# A nanobody against a Paracoccaceae BON domain-containing protein

The surface this nanobody covers on its target, a BON domain-containing protein from Paracoccaceae, is a largely hydrophobic helix face bordered by loops with charged residues. Nothing here is measured in the lab: both the structures and the outcomes come from computational prediction.

Target sequence: MKKPIETPRNPMAAAPVNPPLVQPTDSALTGRVRQAIDGDGRLAGQNVTVAVRQGCVMLTGAVSKEFLRLLADARAGGVPGVLVVMNQLGVLQEGPMRQGPV

Starting nanobody: QVQLVESGGGLVQPGGSLRLSCAASGFTFRSYDFNWYRQVPGQGLEWVTSILPDGFQFYADSVKGRFTVSRDNPKSTVSLQMNSLKPEDTGVYYCMAVSEDDIDTDHWGQGTQVTVSS

In silico complex, binder last:
Amino acid sequence: MKKPIETPRNPMAAAPVNPPLVQPTDSALTGRVRQAIDGDGRLAGQNVTVAVRQGCVMLTGAVSKEFLRLLADARAGGVPGVLVVMNQLGVLQEGPMRQGPV
Amino acid sequence: QVQLVESGGGLVQPGGSLRLSCAASGFTFRSYDFNWYRQVPGQGLEWVTSILPDGFQFYADSVKGRFTVSRDNPKSTVSLQMNSLKPEDTGVYYCMAVSEDDIDTDHWGQGTQVTVSS
């Protein structure tokens, strides 16, 4: 029984037209997700850990900005063979107000 | 150098709408990620929404379905359409730009006040 897809309504290119005949192994899928994350210059230096089990990707670690947490989710979910993304990334804050006006 | 100027803030009744604009200059607009933050009185900065060069948009849960971010690359502007406004949306709204080449260098505008009150 498949879980409903939780990806955003907007990305049209990610829907598989020809689903794979054989599901990738967890190890192969981990490598593909890792490449998708590392290929984005915003994410490449962030602390994102990927674990995969039967098409379920778990993201752990921490990123420096909230939109990066959501971007990592989107990059992982766009990889063929990924069925669901469980986003457990934190967002770092270091000391008082590293970000903000002026 | 990146310069950002927000406009379009004002006083509006609950349930009303406002459209904010962020005019950008001094850089290659197409290559930057744009963000809206708000400073609610007595609270810290809250991330509201982001729009990336490839069109990905992200929203805080508190504004999802009510706010829409957009960018107009030829005009170097980012817009925030705010519908169904609530008193808790009151605050100073800031536009922020950051590039993937230097994700830790934030460029901030001066902010525009939004007040939602009867």
């Amino acid at each position: 029984m498949k879980k409903p897809i939780e990806t955003p309504r907007n990305p049209m290119a990610a829907a598989p037209v020809n689903p794979p005949l054989v599901q990738p192994t967890d190890s192969a899928l981990t490598g593909r997700v890792r490449q998708a994350i590392d290929g984005d210059g915003r994410l490449a230096g962030q602390n994102v850990t990927v674990a995969v089990r039967q098409g379920c990707v778990m993201l752990t670690g921490a990123v420096s900005k909230e939109f990066l947490r959501l971007l990592a989710d989107a990059r992982a979910g766009g990889v063929p063979g990924v069925l669901v993304v469980m986003n457990q990334l934190g967002v770092l804050q270091e000391g008082p107000m590293r970000q903000g006006p002026v | 150098q990146v310069q950002l100027v927000e406009s379009g803030g004002g006083l509006v009744q609950p349930g009303g709408s406002l459209r904010l604009s962020c005019a950008a200059s001094g850089f290659t607009f197409r290559s930057y990620d744009f963000n809206w933050y708000r400073q609610v009185p007595g609270q810290g900065l809250e991330w509201v929404t982001s729009i990336l060069p490839d069109g990905f948009q992200f929203y805080a849960d508190s504004v999802k379905g009510r706010f829409t971010v957009s960018r107009d690359n030829p005009k170097s502007t980012v817009s925030l359409q705010m519908n169904s406004l609530k008193p808790e949306d009151t605050g100073v709204y800031y536009c922020m730009a950051v590039s993937e080449d230097d994700i830790d260098t934030d460029h901030w505008g001066q902010g525009t006040q939004v007040t939602v009150s009867s």

Residues are numbered sequentially along each chain, not by an antibody scheme. All substitutions are in the nanobody, and each design is made from and compared with the parent, the best design so far.

## CDR1 and the target's R42 and F67

Design 1 combines D33E in CDR1 with V98L in CDR3, and its predicted binding is much weaker. In the parent, D33 forms a salt bridge with the target's R42, and both D33 and V98 lie against the target's F67. Each substitution keeps the chemistry but lengthens the side chain, which may crowd this spot. The variant has no reliable pose, and the effects cannot be separated here.

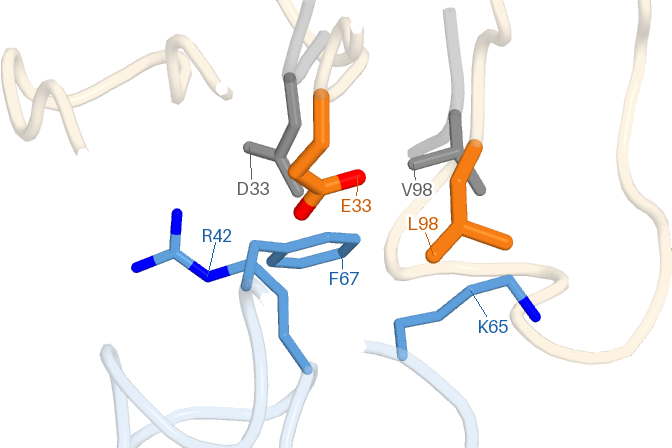
D33E and V98L near the target's R42, K65 and F67, with old side chains gray, new ones orange and target residues blue. Throughout, dashed lines are the polar contacts of just the one model drawn; the description keeps to bonds found in a majority of the models.

Design 2 carries D33Y alone and ranks far worse, again without a dependable pose. Tyrosine cannot form the salt bridge with the target's R42 and needs much more room. Position 33 appears to need a short acidic side chain.

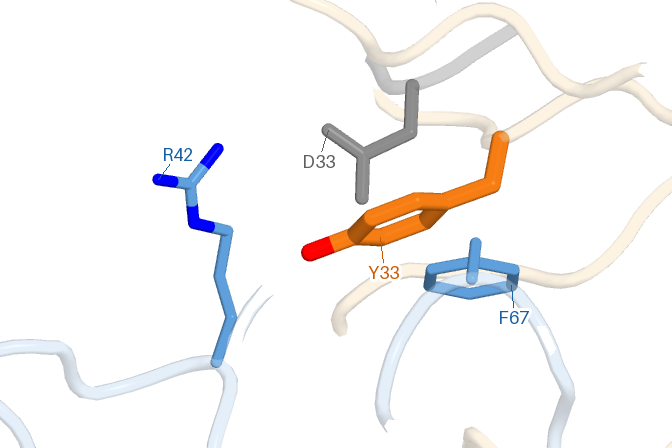
D33Y beside the target's R42 and F67.

Design 3 pairs D33P with Y59F in CDR2, and the predicted effect is strongly negative. No trustworthy complex emerges. Y59 only grazes the target's L70 in the parent, so D33P is the likelier cause: proline removes the charge facing R42 and constrains the backbone.

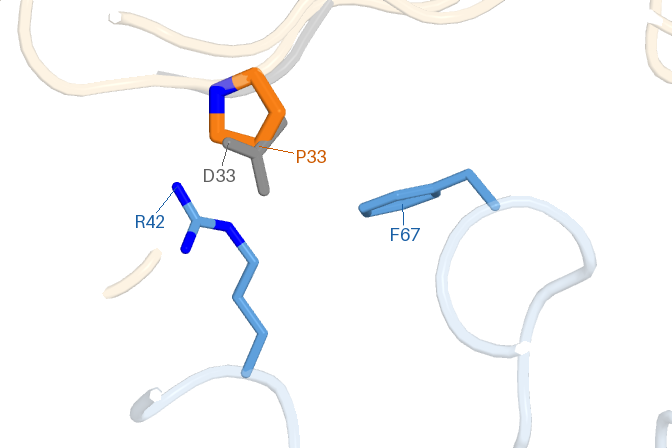
D33P near the target's R42 and F67, with the variant overlaid on the parent's pose.

## The charged rim

Design 4 makes E100K in CDR3 and is a better predicted binder. E100 contacts the target's G41 and forms a salt bridge with R42, but also sits near the like-charged D40. Lysine keeps only the contact with R42. Relief of the repulsion from D40 may outweigh the lost salt bridge. This design becomes the parent.

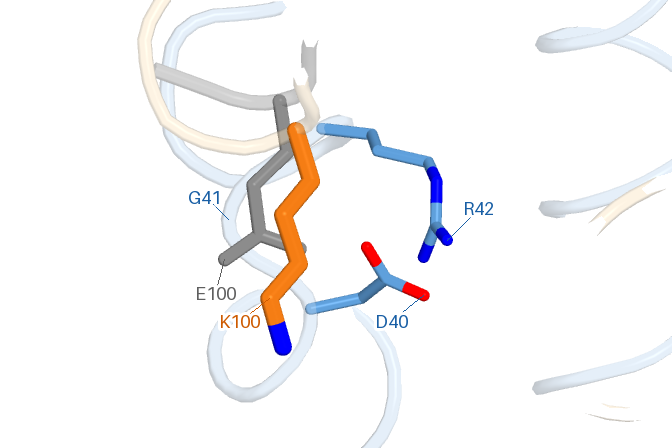
E100K beside the target's D40, G41 and R42.

Design 5 introduces P53D in CDR2 and D106E in CDR3, which together are predicted to improve binding. Where P53 hardly reaches the target's R42, D53 forms a salt bridge with it. The longer E106 keeps the salt bridge to the target's K65, rests against that lysine and also pairs with R98. The binder's I103 gains contact with K65 and F67, while its D33 loses F67 and its L52 loses L71. Better charge pairing plausibly explains the gain, though neither substitution is tested alone. Both are carried forward.

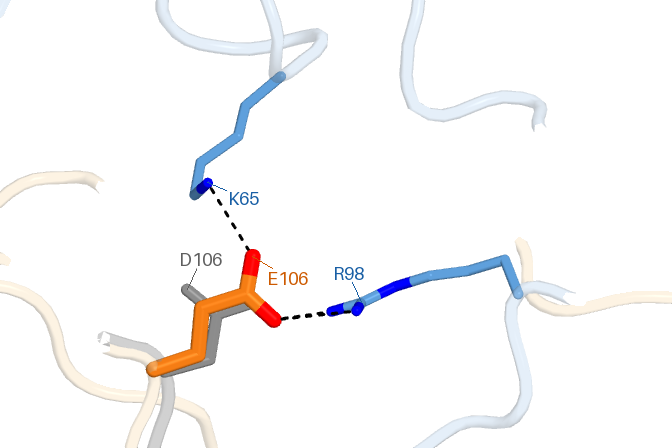
D106E with the target's K65 and R98.

With D33Y, S50M in CDR2 and K100L, design 6 ranks far worse. Its pose is too uncertain to read. In the parent, S50 lies against the target's F67, and K100 touches R42 and shares a backbone hydrogen bond with it. D33Y is already very damaging by itself, so little can be learned about the other two substitutions.

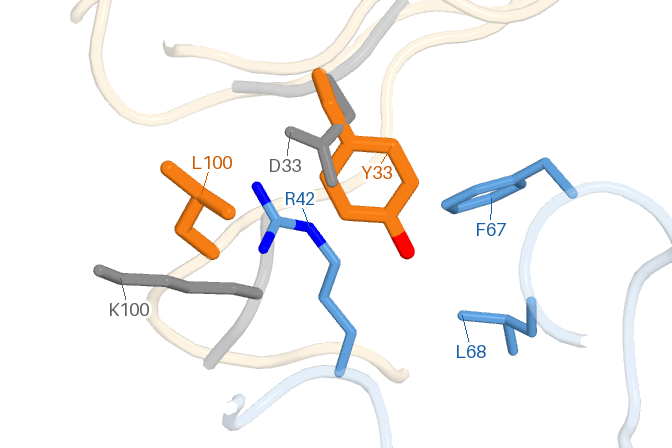
D33Y and K100L near the target's R42, F67 and L68, with the variant overlaid on the parent's pose.

## CDR2, CDR3 and the helix face

Design 7 brings together F58L in CDR2 with S99T and I103L in CDR3, and predicted binding is stronger. L58 keeps the phenylalanine's contacts with the target's L70 and L71 and adds F67. Nearby, the binder's L52 regains L71, and its F56 settles against L71 and A74. L103 retains the target's R42 and L68 and a backbone hydrogen bond to K65, but no longer nestles against K65 or F67. Position 99 has no consistent target contact as either residue.

The binder's M96 and E106 also lose close contact with K65, and E106 loses its salt bridge to R98. A snugger fit of CDR2 on the hydrophobic helix may more than compensate, but no single substitution can be credited. All three pass into the new parent.

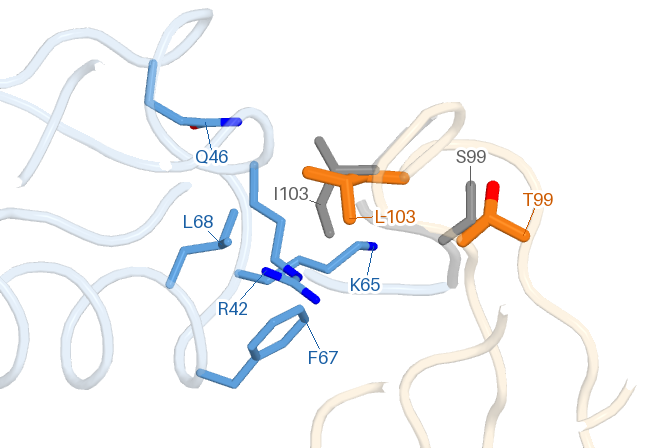
I103L and S99T with the target's R42, Q46, K65, F67 and L68.

Design 8, with D53L and F56V in CDR2 and E106L in CDR3, is a much poorer predicted binder. The leucines cannot make the parent's salt bridges to the target's R42 and K65, and valine offers less surface to L71 and A74 than F56 does. Any of these could matter, and there is no reliable pose to distinguish them.

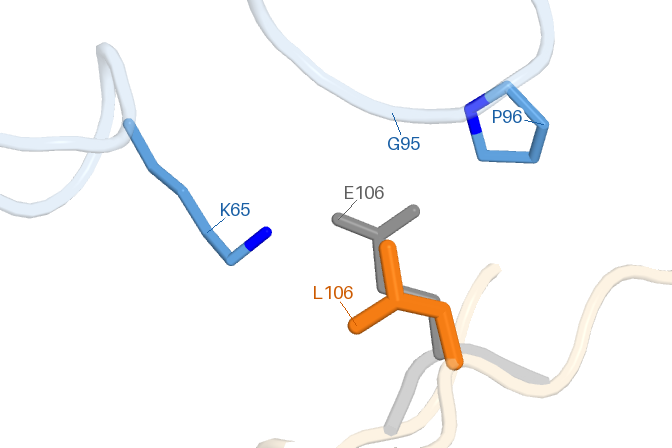
E106L near the target's K65, G95 and P96, with the variant overlaid on the parent's pose.

Design 9 has N35R in CDR1 plus L52F and L58F in CDR2, a set predicted to impair binding severely. In the parent, all three positions meet the target's F67, with L52 also reaching R42 and L71, and L58 reaching L70 and L71. Enlarging them together probably overfills the space around F67, although the variant cannot be placed with confidence.

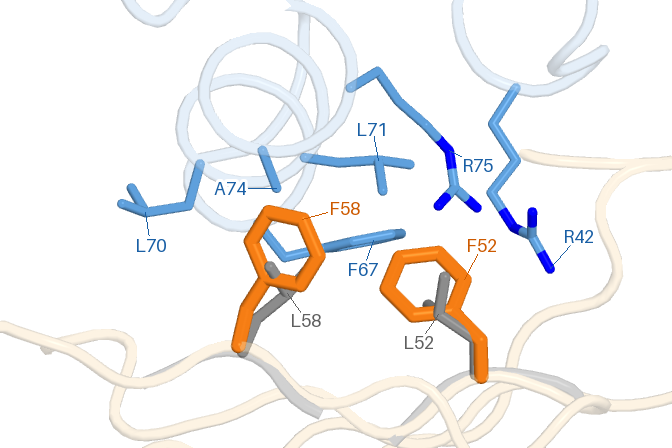
L58F and L52F near the target's R42, F67, L70, L71, A74 and R75, with the variant overlaid on the parent's pose.

Design 10 carries V98L alone, and predicted binding is essentially unchanged. V98 now only brushes the target's F67, whereas leucine lies against both F67 and K65. The binder's L45 picks up the target's P96, but L103 loses its backbone hydrogen bond to K65. Gains and losses may cancel, and the parent is retained. This tolerance suggests that D33E is the problem in design 1, though the parents differ.

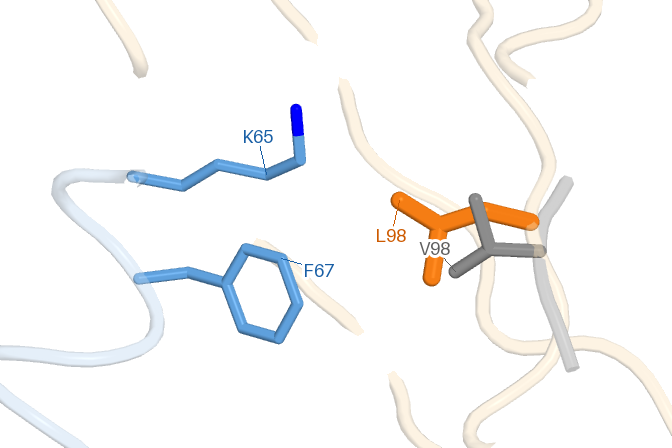
V98L beside the target's K65 and F67.

For design 11, which combines S50Y, L58F and V98P, the predicted effect is large and negative. The binder shifts on the target. Y50, P98 and the binder's M96 all touch the target's F67, while F58 trades F67 for A74 and keeps L70 and L71. L52 loses both F67 and L71, and F56 loses L71. A bulky tyrosine in place of serine may lever CDR2 off the helix, but the other substitutions could contribute.

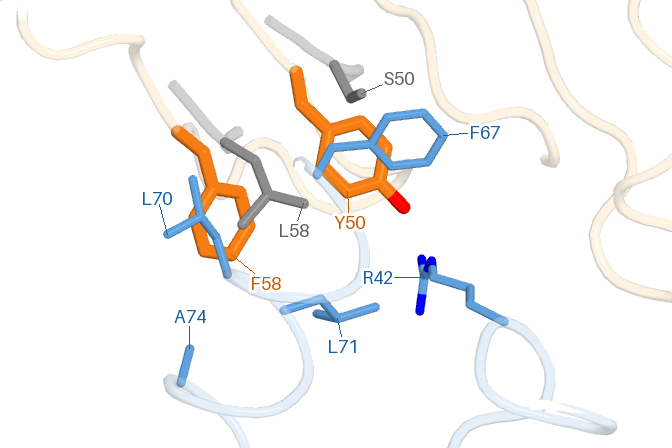
L58F and S50Y with the target's R42, F67, L70, L71 and A74.

## CDR3 beside the target's K65 and L68

Design 12 makes the single substitution L103Y and ranks far worse. Tyrosine keeps the leucine's contacts with the target's R42 and L68 and adds F67. However, the backbone hydrogen bond to K65 disappears, and the binder's L52 loses F67. The ring may be too large for a site that accepts leucine and isoleucine.

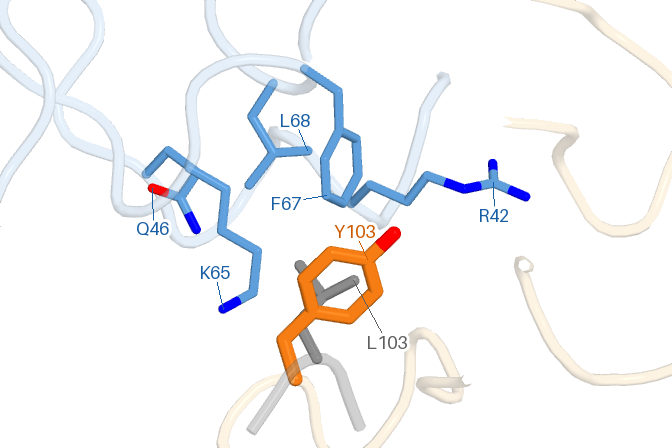
L103Y among the target's R42, Q46, K65, F67 and L68.

In design 13, L103F likewise gives much weaker predicted binding. Phenylalanine touches the target's R42, K65, F67 and L68, but also forfeits the backbone hydrogen bond. Since it lacks tyrosine's hydroxyl, the ring itself seems to be the difficulty. The lost bond is probably not the whole explanation, because design 10 loses it at no net cost.

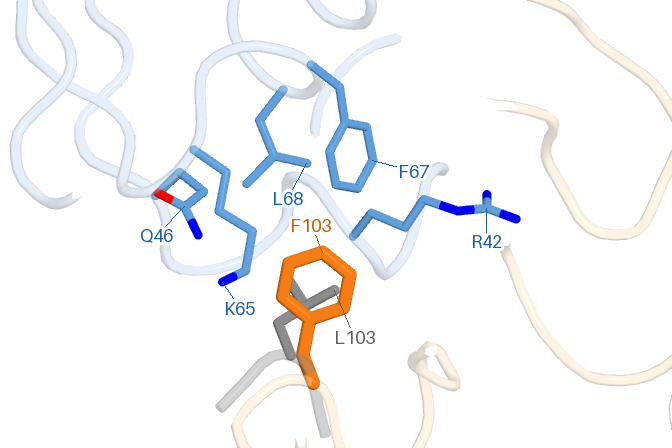
L103F among the target's R42, Q46, K65, F67 and L68.

Design 14 joins D33E, L52I and L103R and is a far poorer predicted binder, with no credible pose. Arginine would put a positive charge where L103 sits between the target's R42 and K65. Isoleucine changes the shape of a residue touching R42, F67 and L71, and D33E lengthens a salt-bridge partner of R42. Their shares of the loss are unknown.

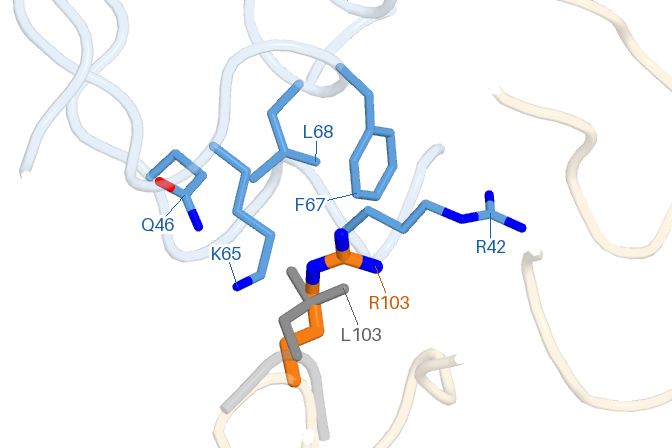
L103R near the target's R42, Q46, K65, F67 and L68, with the variant overlaid on the parent's pose.

The substitutions in design 15, N35D, D53S and E106P, are predicted to impair binding greatly. No dependable complex results. As in design 8, the acids that pair with the target's R42 and K65 from positions 53 and 106 are removed together. N35D also places a charge beside the target's nonpolar F67, which may add to the cost.

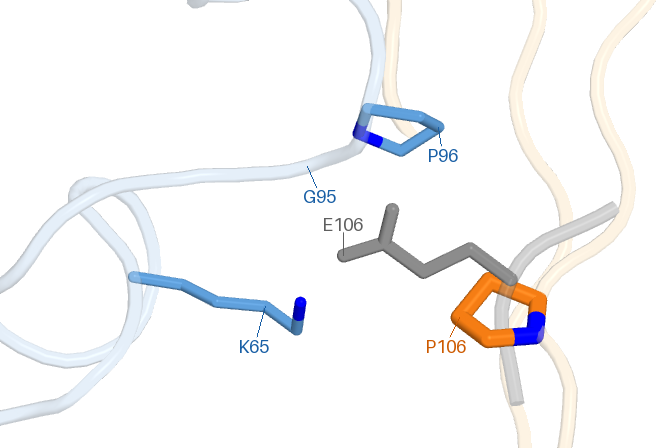
E106P near the target's K65, G95 and P96, with the variant overlaid on the parent's pose.

## The target's F67, L71 and A74

Design 16 pairs N35F with V98S and ranks much worse. The pose moves, and F35 reaches the target's L71 as well as the F67 that asparagine contacts. S98 exchanges valine's slight touch on F67 for hydrogen bonds to R42, including a backbone one. Meanwhile the binder's S50 loses F67, and L52 loses F67 and L71. As in design 11, a new ring beside F67 may displace CDR2, though it is not tested alone.

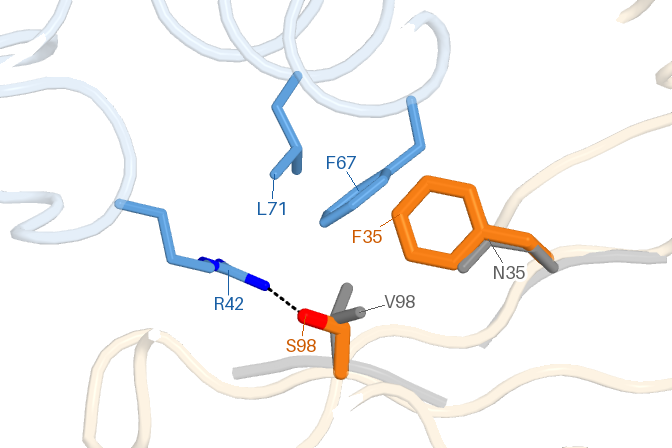
N35F and V98S with the target's R42, F67 and L71, with the parent overlaid on the new pose.

With F56I alone, design 17 has far weaker predicted binding. F56 covers the target's L71 and A74, whereas isoleucine leaves both and only skims R75. The binder's E106 regains its salt bridge to the target's R98, and K100 is no longer close to the like charge of R42, yet neither makes up the loss. The aromatic ring's reach across the helix appears to be important.

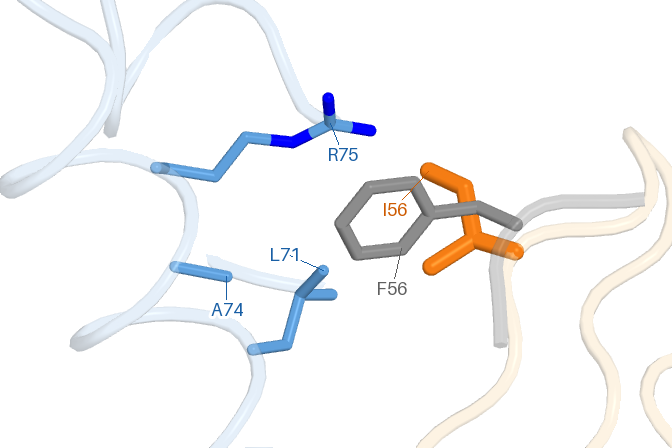
F56I beside the target's L71, A74 and R75.

## What the target wants

The best design overall is design 7, which carries P53D, F58L, S99T, E100K, I103L and D106E. It ranks far better than the starting nanobody, and its interface is predicted with confidence.

Final sequence: QVQLVESGGGLVQPGGSLRLSCAASGFTFRSYDFNWYRQVPGQGLEWVTSILDDGFQLYADSVKGRFTVSRDNPKSTVSLQMNSLKPEDTGVYYCMAVTKDDLDTEHWGQGTQVTVSS

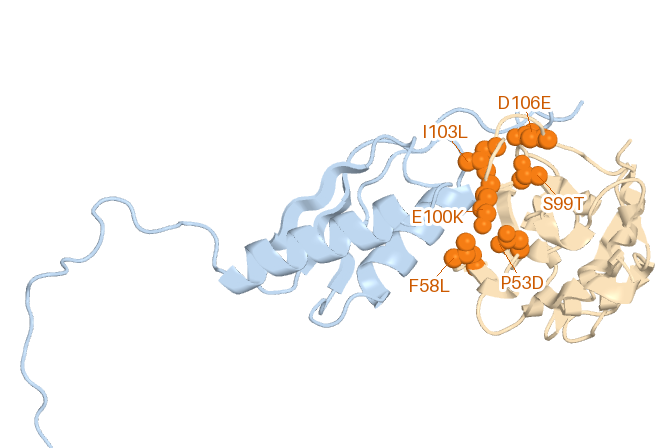
The whole final complex, with the target pale blue, the binder pale orange and side chains that differ from the start as orange spheres.

The predictions favor a close hydrophobic fit over the target's F67, L70, L71 and A74. The binder supplies it through framework W47, L52, an aromatic ring at 56 and L58, with the compact N35 and S50 beside F67. At the rim they favor acids facing the target's basic residues: D33 and D53 for R42, and E106 for K65. Position 100, near the target's D40, does better as lysine than as glutamate. Position 103 suits leucine or isoleucine against the target's L68, and position 98 accepts valine or leucine.

The clearest things to avoid, each predicted to be costly on its own, are tyrosine at 33, an aromatic ring at 103 and isoleucine at 56. Combined substitutions also argue, less directly, against other replacements of D33, added bulk at 35 or 50, and removing the acids at 53 and 106.